Target, a PD-(D/E)XK nuclease domain-containing protein from Lachnospiraceae: MAEQFCQALFDGKAAEVESLLNLYLQMTVSVRDTFVRKSLKENFYHGILLGILSYKNDWRVSSNRESGEGFSDIVIEAGNAETGIVIEVKYTDEKKDLERDCRKALEQIRDKDYTQTLWKDGYKKMVQYGISFHLKQCCVMEEEMQRKRNREGALSSYNLL

Starting design, a nanobody: QVQLVESGGGLVQPGGSLRLSCAASRSVSEFLIVGWYRQAPGKERESVASHNKYTGTYYADSVKGRFTISRDNAKNTVYLQMNSLKPEDTAVYYCTTFDLRRIETSWGQGTQVTVSS

The two are predicted to dock like this:
Amino acid sequence: MAEQFCQALFDGKAAEVESLLNLYLQMTVSVRDTFVRKSLKENFYHGILLGILSYKNDWRVSSNRESGEGFSDIVIEAGNAETGIVIEVKYTDEKKDLERDCRKALEQIRDKDYTQTLWKDGYKKMVQYGISFHLKQCCVMEEEMQRKRNREGALSSYNLL
Amino acid sequence: QVQLVESGGGLVQPGGSLRLSCAASRSVSEFLIVGWYRQAPGKERESVASHNKYTGTYYADSVKGRFTISRDNAKNTVYLQMNSLKPEDTAVYYCTTFDLRRIETSWGQGTQVTVSS
């Protein structure tokens, strides 16, 4: 299961990632009745993701405790420095808003500067994931970007969609 | 399937302390999540405390600062230290574990905690 999840994550297969993650969520307990703040609810799902990712010993997974009780985005360095993966997690209060918040999560990754740092480190491809959670359900959206040198040699990124 | 056996419940006066134990039939280091839930009469089951191997410890607001979850890997045991107990803490307390590799949640049978004068 964890190997299949990690392979789908690497390959940019958002629907498969979502399906497998939903399976994990069905087999764990709900968080909704315990925590008031959204950041604490997000930390619960964040921990599940980190647990699954620990299967890939050859991946470098980064996510740091920030001020307060939140965690930074999950950044993954995979494939001998060829592929970077970035995951933004959101908790959604109502099931009807799951896709909206998933899209917002993906947009927030775009506004962050992960791609410039990884392009400088030699990464050629980024797969960016927005994941929103509600109780035992999730929505997963991805965007793949490849490194492209402009005509002046500066690195840039672009959406392959 | 892992067996979980709780102990340490009982009757205690308000302001008192109890330590709940949950003995596991497998190493507690194998669980991604260990936790304690409680269910009071007429109420839904609620999470009290949990520990995620990678992201740390979480407490319900109603018990934060009074309760402490811990693992003892040598004894294969999860603990809940409960201090400054209140009548509102009266419930059946359940140990729970999540084994990520097996995709398996396990529950103990529960131990009664009663806080009463």

Residues are numbered sequentially along each chain as shown. The starting nanobody lies mainly across two helical stretches of the target and the loop that follows the first. From CDR1, Leu32 and Ile33 rest on the target's Ile48 and Phe44. CDR2 runs along the second helical stretch, where Tyr54 covers Leu50, Gly51 and Ser54. CDR3 brings Phe98, Leu100 and Ile103 to a greasy patch around the target's Tyr24 and Met27. One spot looks uneasy: the binder's Glu44 sits near the target's Asp33, and both are negative.

All structures and outcomes here are computed, not measured; any effect on binding is a prediction.

### Round 1: Y54H/T55W

Both substitutions fall in CDR2. Tyr54 lies against the target's Leu50, Gly51 and Ser54 and hydrogen-bonds to Ser54. Thr55 touches His46, Gly47 and Phe71, and its backbone hydrogen-bonds to Arg65.

Relative to the best design so far, Y54H/T55W is predicted to bind much worse, so the starting design stays in place. The model finds no reliable placement for either new side chain. Tryptophan is far bulkier than threonine and may crowd this spot, though the pair cannot be separated.

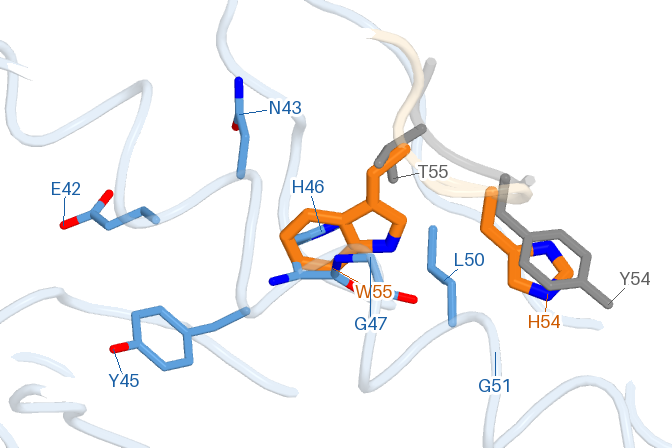
Y54H and T55W laid onto the earlier design's pose, with the old side chains in gray, the new ones in orange and target residues including His46, Gly47 and Leu50 in blue. Dashes in these pictures mark polar contacts in a single prediction; a bond that most other predictions lack is treated as absent in the text.

### Round 2: Y54R/L100H

Tyr54 is changed again, this time together with Leu100 in CDR3, which nestles against the target's Tyr24, Gly51 and Ile52.

The Y54R/L100H variant is predicted to bind the target far less tightly than the best design so far, which is kept. Neither replacement settles into a dependable position. A likely reason is that histidine puts a polar ring where leucine had offered a purely greasy side chain, though Y54R may contribute as well.

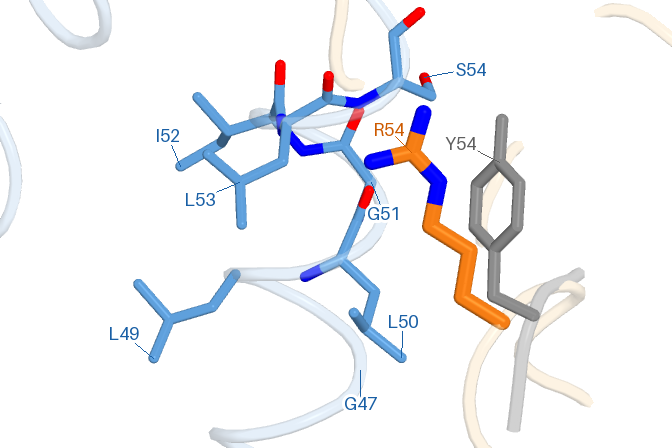
Y54R laid onto the earlier design's pose, near the target's Leu50, Gly51 and Ser54.

### Round 3: F98L/L100P

Both substitutions are in CDR3. Phe98 covers the target's Met27 and Thr28, while Leu100 fills its place beside Tyr24, Gly51 and Ile52.

Carrying F98L/L100P, the binder is expected to bind much worse than the best design so far, and the change is dropped. The new contacts cannot be read with any confidence. Proline restricts the backbone and may disturb the loop, but F98L could also contribute.

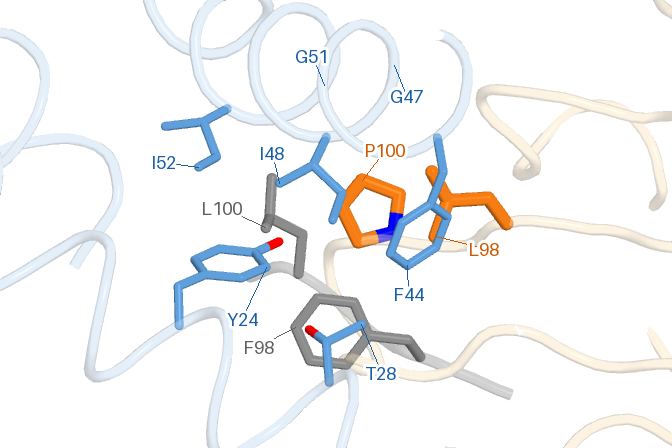
F98L and L100P, with target residues including Tyr24, Thr28, Gly51 and Ile52.

### Round 4: Y58W/I103M

Tyr58 in CDR2 leans on the target's Phe35 and Asn43. Ile103 in CDR3 touches Met1, Tyr24 and Met27.

Swapped into the best design so far, Y58W/I103M is predicted to impair binding badly, so the starting design still stands. The model does not place either side chain securely. Both newcomers are hydrophobic enough to suit such neighbors, so the contacts alone do not explain the size of the loss.

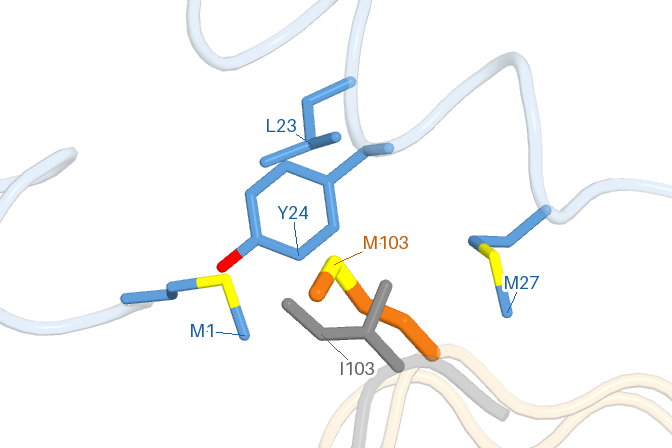
I103M, beside the target's Met1, Leu23, Tyr24 and Met27.

### Round 5: G56S/Y59F

These two CDR2 positions sit at the margin. Gly56 only grazes the target's Arg65, and Tyr59 makes slight contact with Thr34.

Relative to the best design so far, G56S/Y59F is predicted to bind much worse and is not carried forward. No trustworthy pose emerges for the new residues. With so little contact to lose at either position, the interface offers no clear explanation.

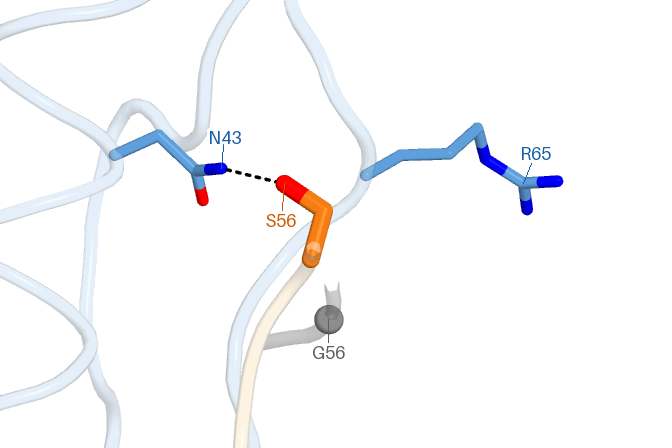
G56S, near the target's Asn43 and Arg65.

### Round 6: F98L/L100F

Here Phe98, over the target's Met27 and Thr28, becomes leucine, while Leu100, against Tyr24, Gly51 and Ile52, becomes phenylalanine. In effect, the two side chains trade places.

The F98L/L100F variant is predicted to bind the target far less tightly than the best design so far, which remains unchanged. Where the swapped side chains would rest is uncertain. All the hydrophobic character is kept, so the likelier problem is size: a ring where leucine fitted, and a smaller group where the ring had been.

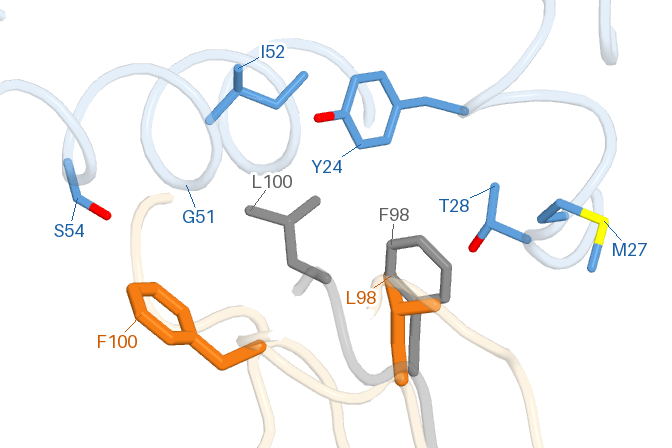
F98L and L100F laid onto the earlier design's pose, near the target's Tyr24, Met27, Gly51 and Ile52.

### Round 7: T55L/T105W

Thr55 touches the target's His46, Gly47 and Phe71, with its backbone hydrogen-bonded to Arg65. In CDR3, the side chain of Thr105 hydrogen-bonds to the backbone of Met27.

Carrying T55L/T105W, the binder is expected to bind much worse than the best design so far, so neither substitution is kept. The predicted positions are too unsure to interpret. Tryptophan is much larger than threonine and may not fit where a small side chain had bonded, but T55L shares the uncertainty.

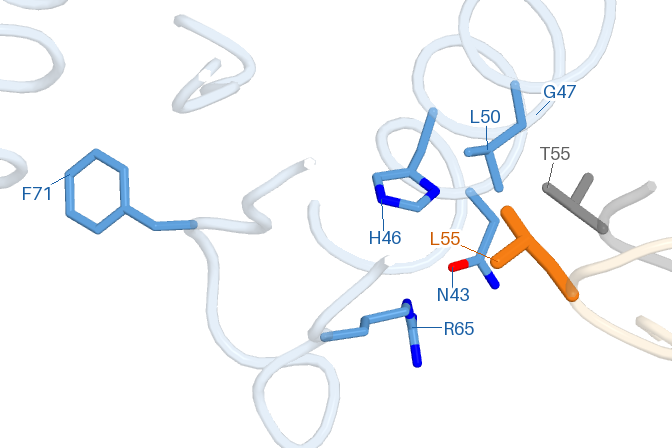
T55L, near the target's His46, Gly47, Arg65 and Phe71.

### Round 8: Y59N/T96W

Tyr59 makes only slight contact with the target's Thr34. Thr96, at the start of CDR3, just reaches Val29.

Swapped into the best design so far, Y59N/T96W is predicted to improve binding, and both substitutions are carried forward. Trp96 now lies firmly against Val29, while Asn59 has no lasting contact. The close approach of the binder's Glu44 to Asp33 also disappears. The larger hydrophobic surface of tryptophan probably helps, although the pair was tested only together.

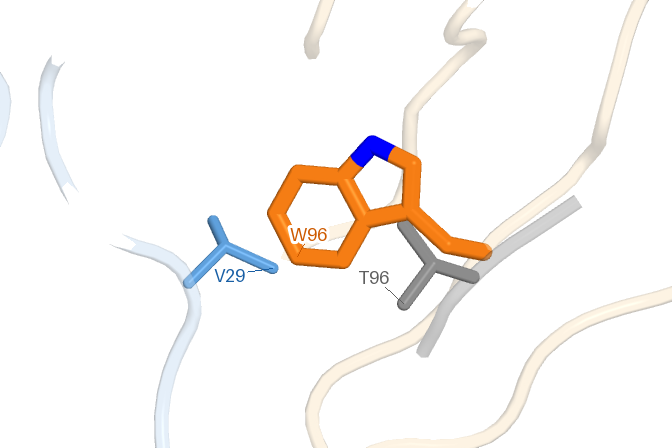
T96W, beside the target's Val29.

### Round 9: Y58S/I103V

Two earlier positions return. Tyr58 covers the target's Phe35 and Asn43; Ile103 sits against Met1, Tyr24 and Met27.

Relative to the best design so far, Y58S/I103V is predicted to bind better, and it becomes the new base. Ser58 still touches Phe35 but leaves Asn43, while Val103 keeps all three of its neighbors. Valine is a slightly smaller relative of isoleucine, which fits the preserved contacts. Nothing new is gained, however, so the contacts do not explain the predicted improvement.

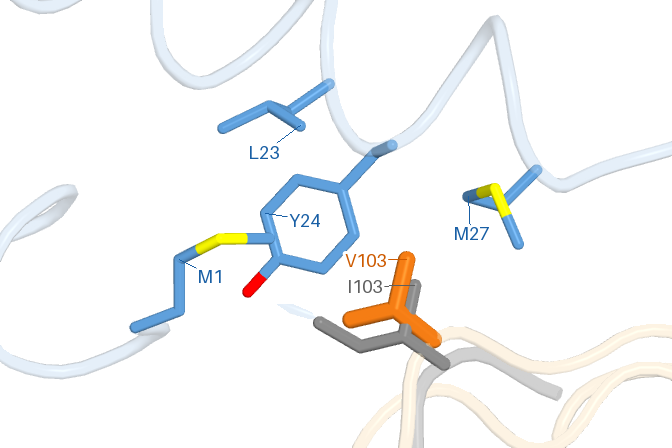
I103V, beside the target's Met1, Leu23, Tyr24 and Met27.

### Round 10: N52F/T57G/F98W/L100I

Four substitutions arrive together. The side chain of Asn52 hydrogen-bonds to the backbone of the target's Gly47, and Thr57 has no steady partner. Phe98 covers Met27 and Thr28; Leu100 now touches Tyr55 as well as Tyr24, Gly51 and Ile52.

The N52F/T57G/F98W/L100I variant is predicted to bind the target far less tightly than the best design so far, which is retained. None of the four can be placed with assurance. Phenylalanine's side chain cannot make the hydrogen bond that asparagine made, a plausible part of the loss, but the blame cannot be divided.

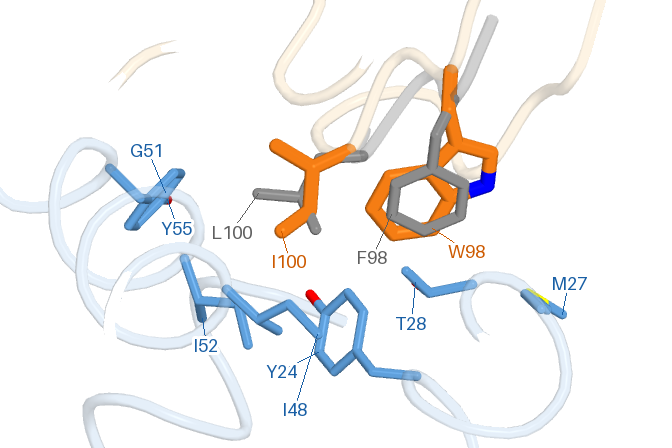
F98W and L100I, near the target's Tyr24, Met27, Gly51 and Ile52.

### Round 11: F98Y/E104Y

Phe98 again sits over the target's Met27 and Thr28. Its CDR3 neighbor Glu104 scarcely meets Met27.

Carrying F98Y/E104Y, the binder is expected to bind much worse than the best design so far, and the round 9 design stays. Neither tyrosine has a believable resting place. At position 98 the change adds a polar hydroxyl to a ring in greasy surroundings, which may be unwelcome; E104Y could matter too.

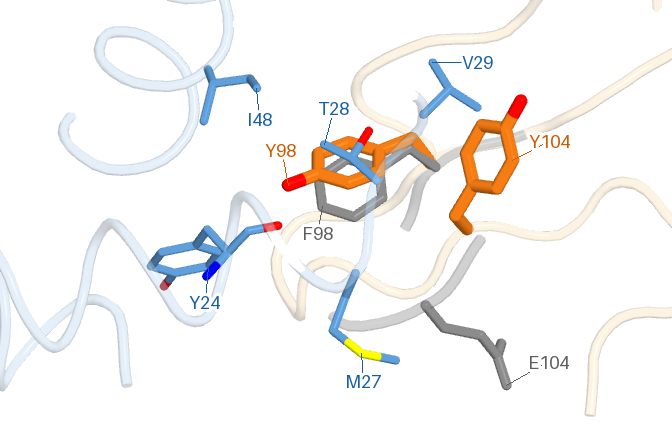
F98Y and E104Y laid onto the earlier design's pose, near the target's Tyr24, Met27 and Thr28.

### Round 12: Y54A/T105E

Tyr54 still covers the target's Leu50, Gly51 and Ser54 and hydrogen-bonds to Ser54. Thr105 keeps its side-chain hydrogen bond to the backbone of Met27.

Swapped into the best design so far, Y54A/T105E is predicted to impair binding severely, so it goes no further. The modelled contacts are too doubtful to describe. Alanine is too small to replace the surface that tyrosine covered, which probably costs something, alongside whatever the new charge at 105 does.

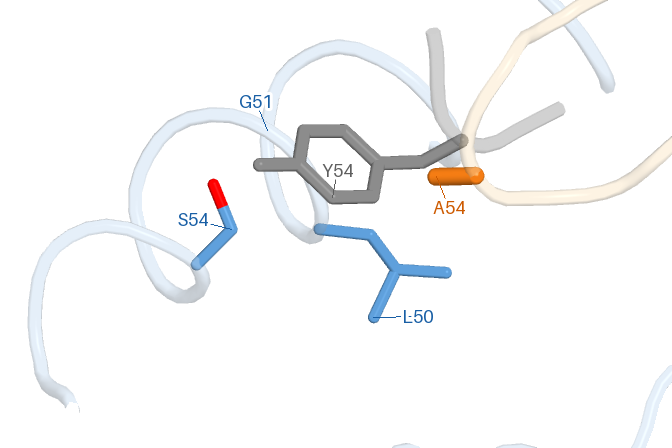
Y54A, near the target's Leu50, Gly51 and Ser54.

### Round 13: I33L/Y54F/T55E/F98R

This set spans all three CDRs. Ile33 rests on the target's Phe44, and Tyr54 on Leu50, Gly51 and Ser54. Thr55 touches Phe71 and bonds through its backbone to Arg65, while Phe98 covers Met27 and Thr28.

Relative to the best design so far, I33L/Y54F/T55E/F98R is predicted to bind much worse, and all four are set aside. The model commits to no position for them. Arginine brings a positive charge to a spot held by a hydrophobic ring, a likely contributor, though no single substitution is isolated.

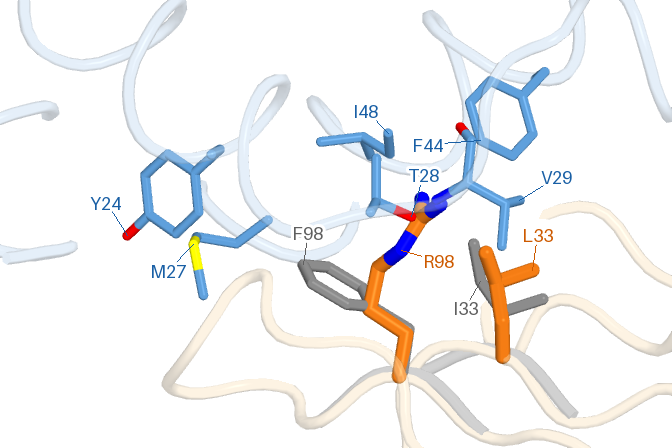
I33L and F98R laid onto the earlier design's pose, near the target's Met27, Thr28 and Phe44.

### Round 14: Y54V/R101K

Tyr54 keeps its contacts with the target's Leu50, Gly51 and Ser54, including the hydrogen bond to Ser54. Arg101 in CDR3 comes only lightly near Tyr55.

The Y54V/R101K variant is predicted to bind the target far less tightly than the best design so far, which is left untouched. Neither new side chain is placed credibly. Valine is much shorter than tyrosine and may fail to cover the same surface.

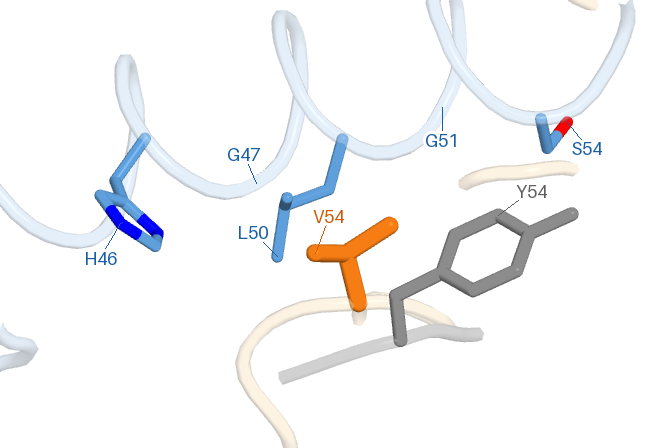
Y54V laid onto the earlier design's pose, near the target's Gly47, Leu50, Gly51 and Ser54.

### Round 15: S50L/Y54M/R101K/T105S

Ser50 in CDR2 hardly meets the target's Phe35. Tyr54 covers Leu50, Gly51 and Ser54 and bonds to Ser54; Arg101 lies lightly near Tyr55; Thr105 bonds through its side chain to the backbone of Met27.

Carrying S50L/Y54M/R101K/T105S, the binder is predicted to bind better than the best design so far, and all four are kept. Leu50 now reaches both Phe35 and Phe44. Met54 holds the same three neighbors without the hydrogen bond, Lys101 remains marginal, and Ser105 preserves its bond. The unchanged Ser47 also gains hydrogen bonds to Thr34. Added hydrophobic contact from Leu50 is a reasonable explanation, but not an isolated one.

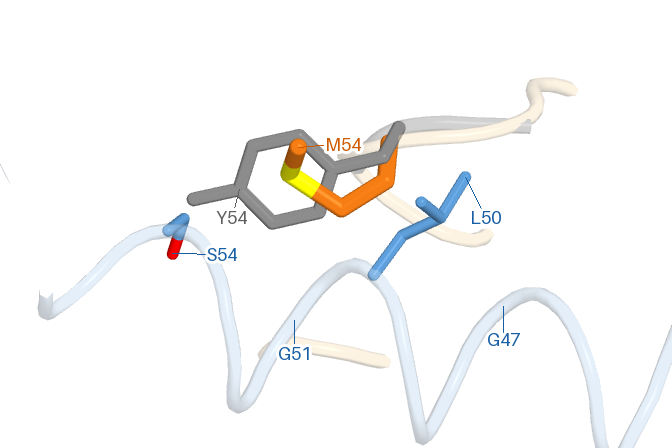
Y54M, near the target's Gly47, Leu50, Gly51 and Ser54.

### Where the design ends up

The round 15 design is the overall best, predicted to bind far better than the start. It combines the substitutions from rounds 8, 9 and 15.

Final design: QVQLVESGGGLVQPGGSLRLSCAASRSVSEFLIVGWYRQAPGKERESVALHNKMTGTSNADSVKGRFTISRDNAKNTVYLQMNSLKPEDTAVYYCWTFDLKRVESSWGQGTQVTVSS

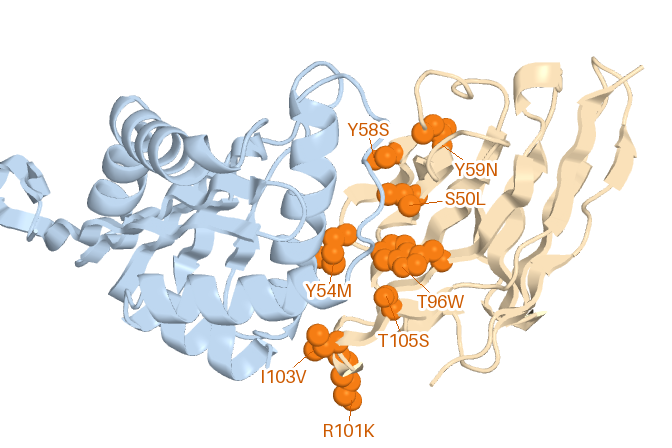
The whole final complex, with the target in pale blue, the binder in pale orange and the side chains that differ from the start as orange spheres.

### What this target wants from a binder

The predictions favor a hydrophobic CDR3 against the target's first helical stretch and nearby loop. Phe98 and Leu100 are best left alone: every set that altered either was predicted to do much worse, even with other hydrophobic residues, though always alongside other changes. Position 103 accepts valine, and tryptophan at 96 suits Val29.

In CDR2, position 54 seems to need a side chain that can cover Leu50, Gly51 and Ser54. Methionine serves in the final design, so the tyrosine's hydrogen bond does not appear essential there; the sets with histidine, arginine, alanine, phenylalanine or valine all came out much worse, each with other changes present. Leucine at 50 offers useful grease to Phe35 and Phe44, and serine is enough at 58.

Small polar residues also earn their place. Asn52 and Ser105 bond to the target's backbone, and Thr55 is best kept, since the sets bringing tryptophan, leucine or glutamate there did badly. At 105, serine works, whereas the sets with tryptophan or glutamate did not.

What to avoid, then, is bulk or charge at 55 and 105, and polar or charged replacements at 98 and 100. Light contact is no guarantee of freedom either: G56S/Y59F was predicted to be costly for reasons the contacts do not show.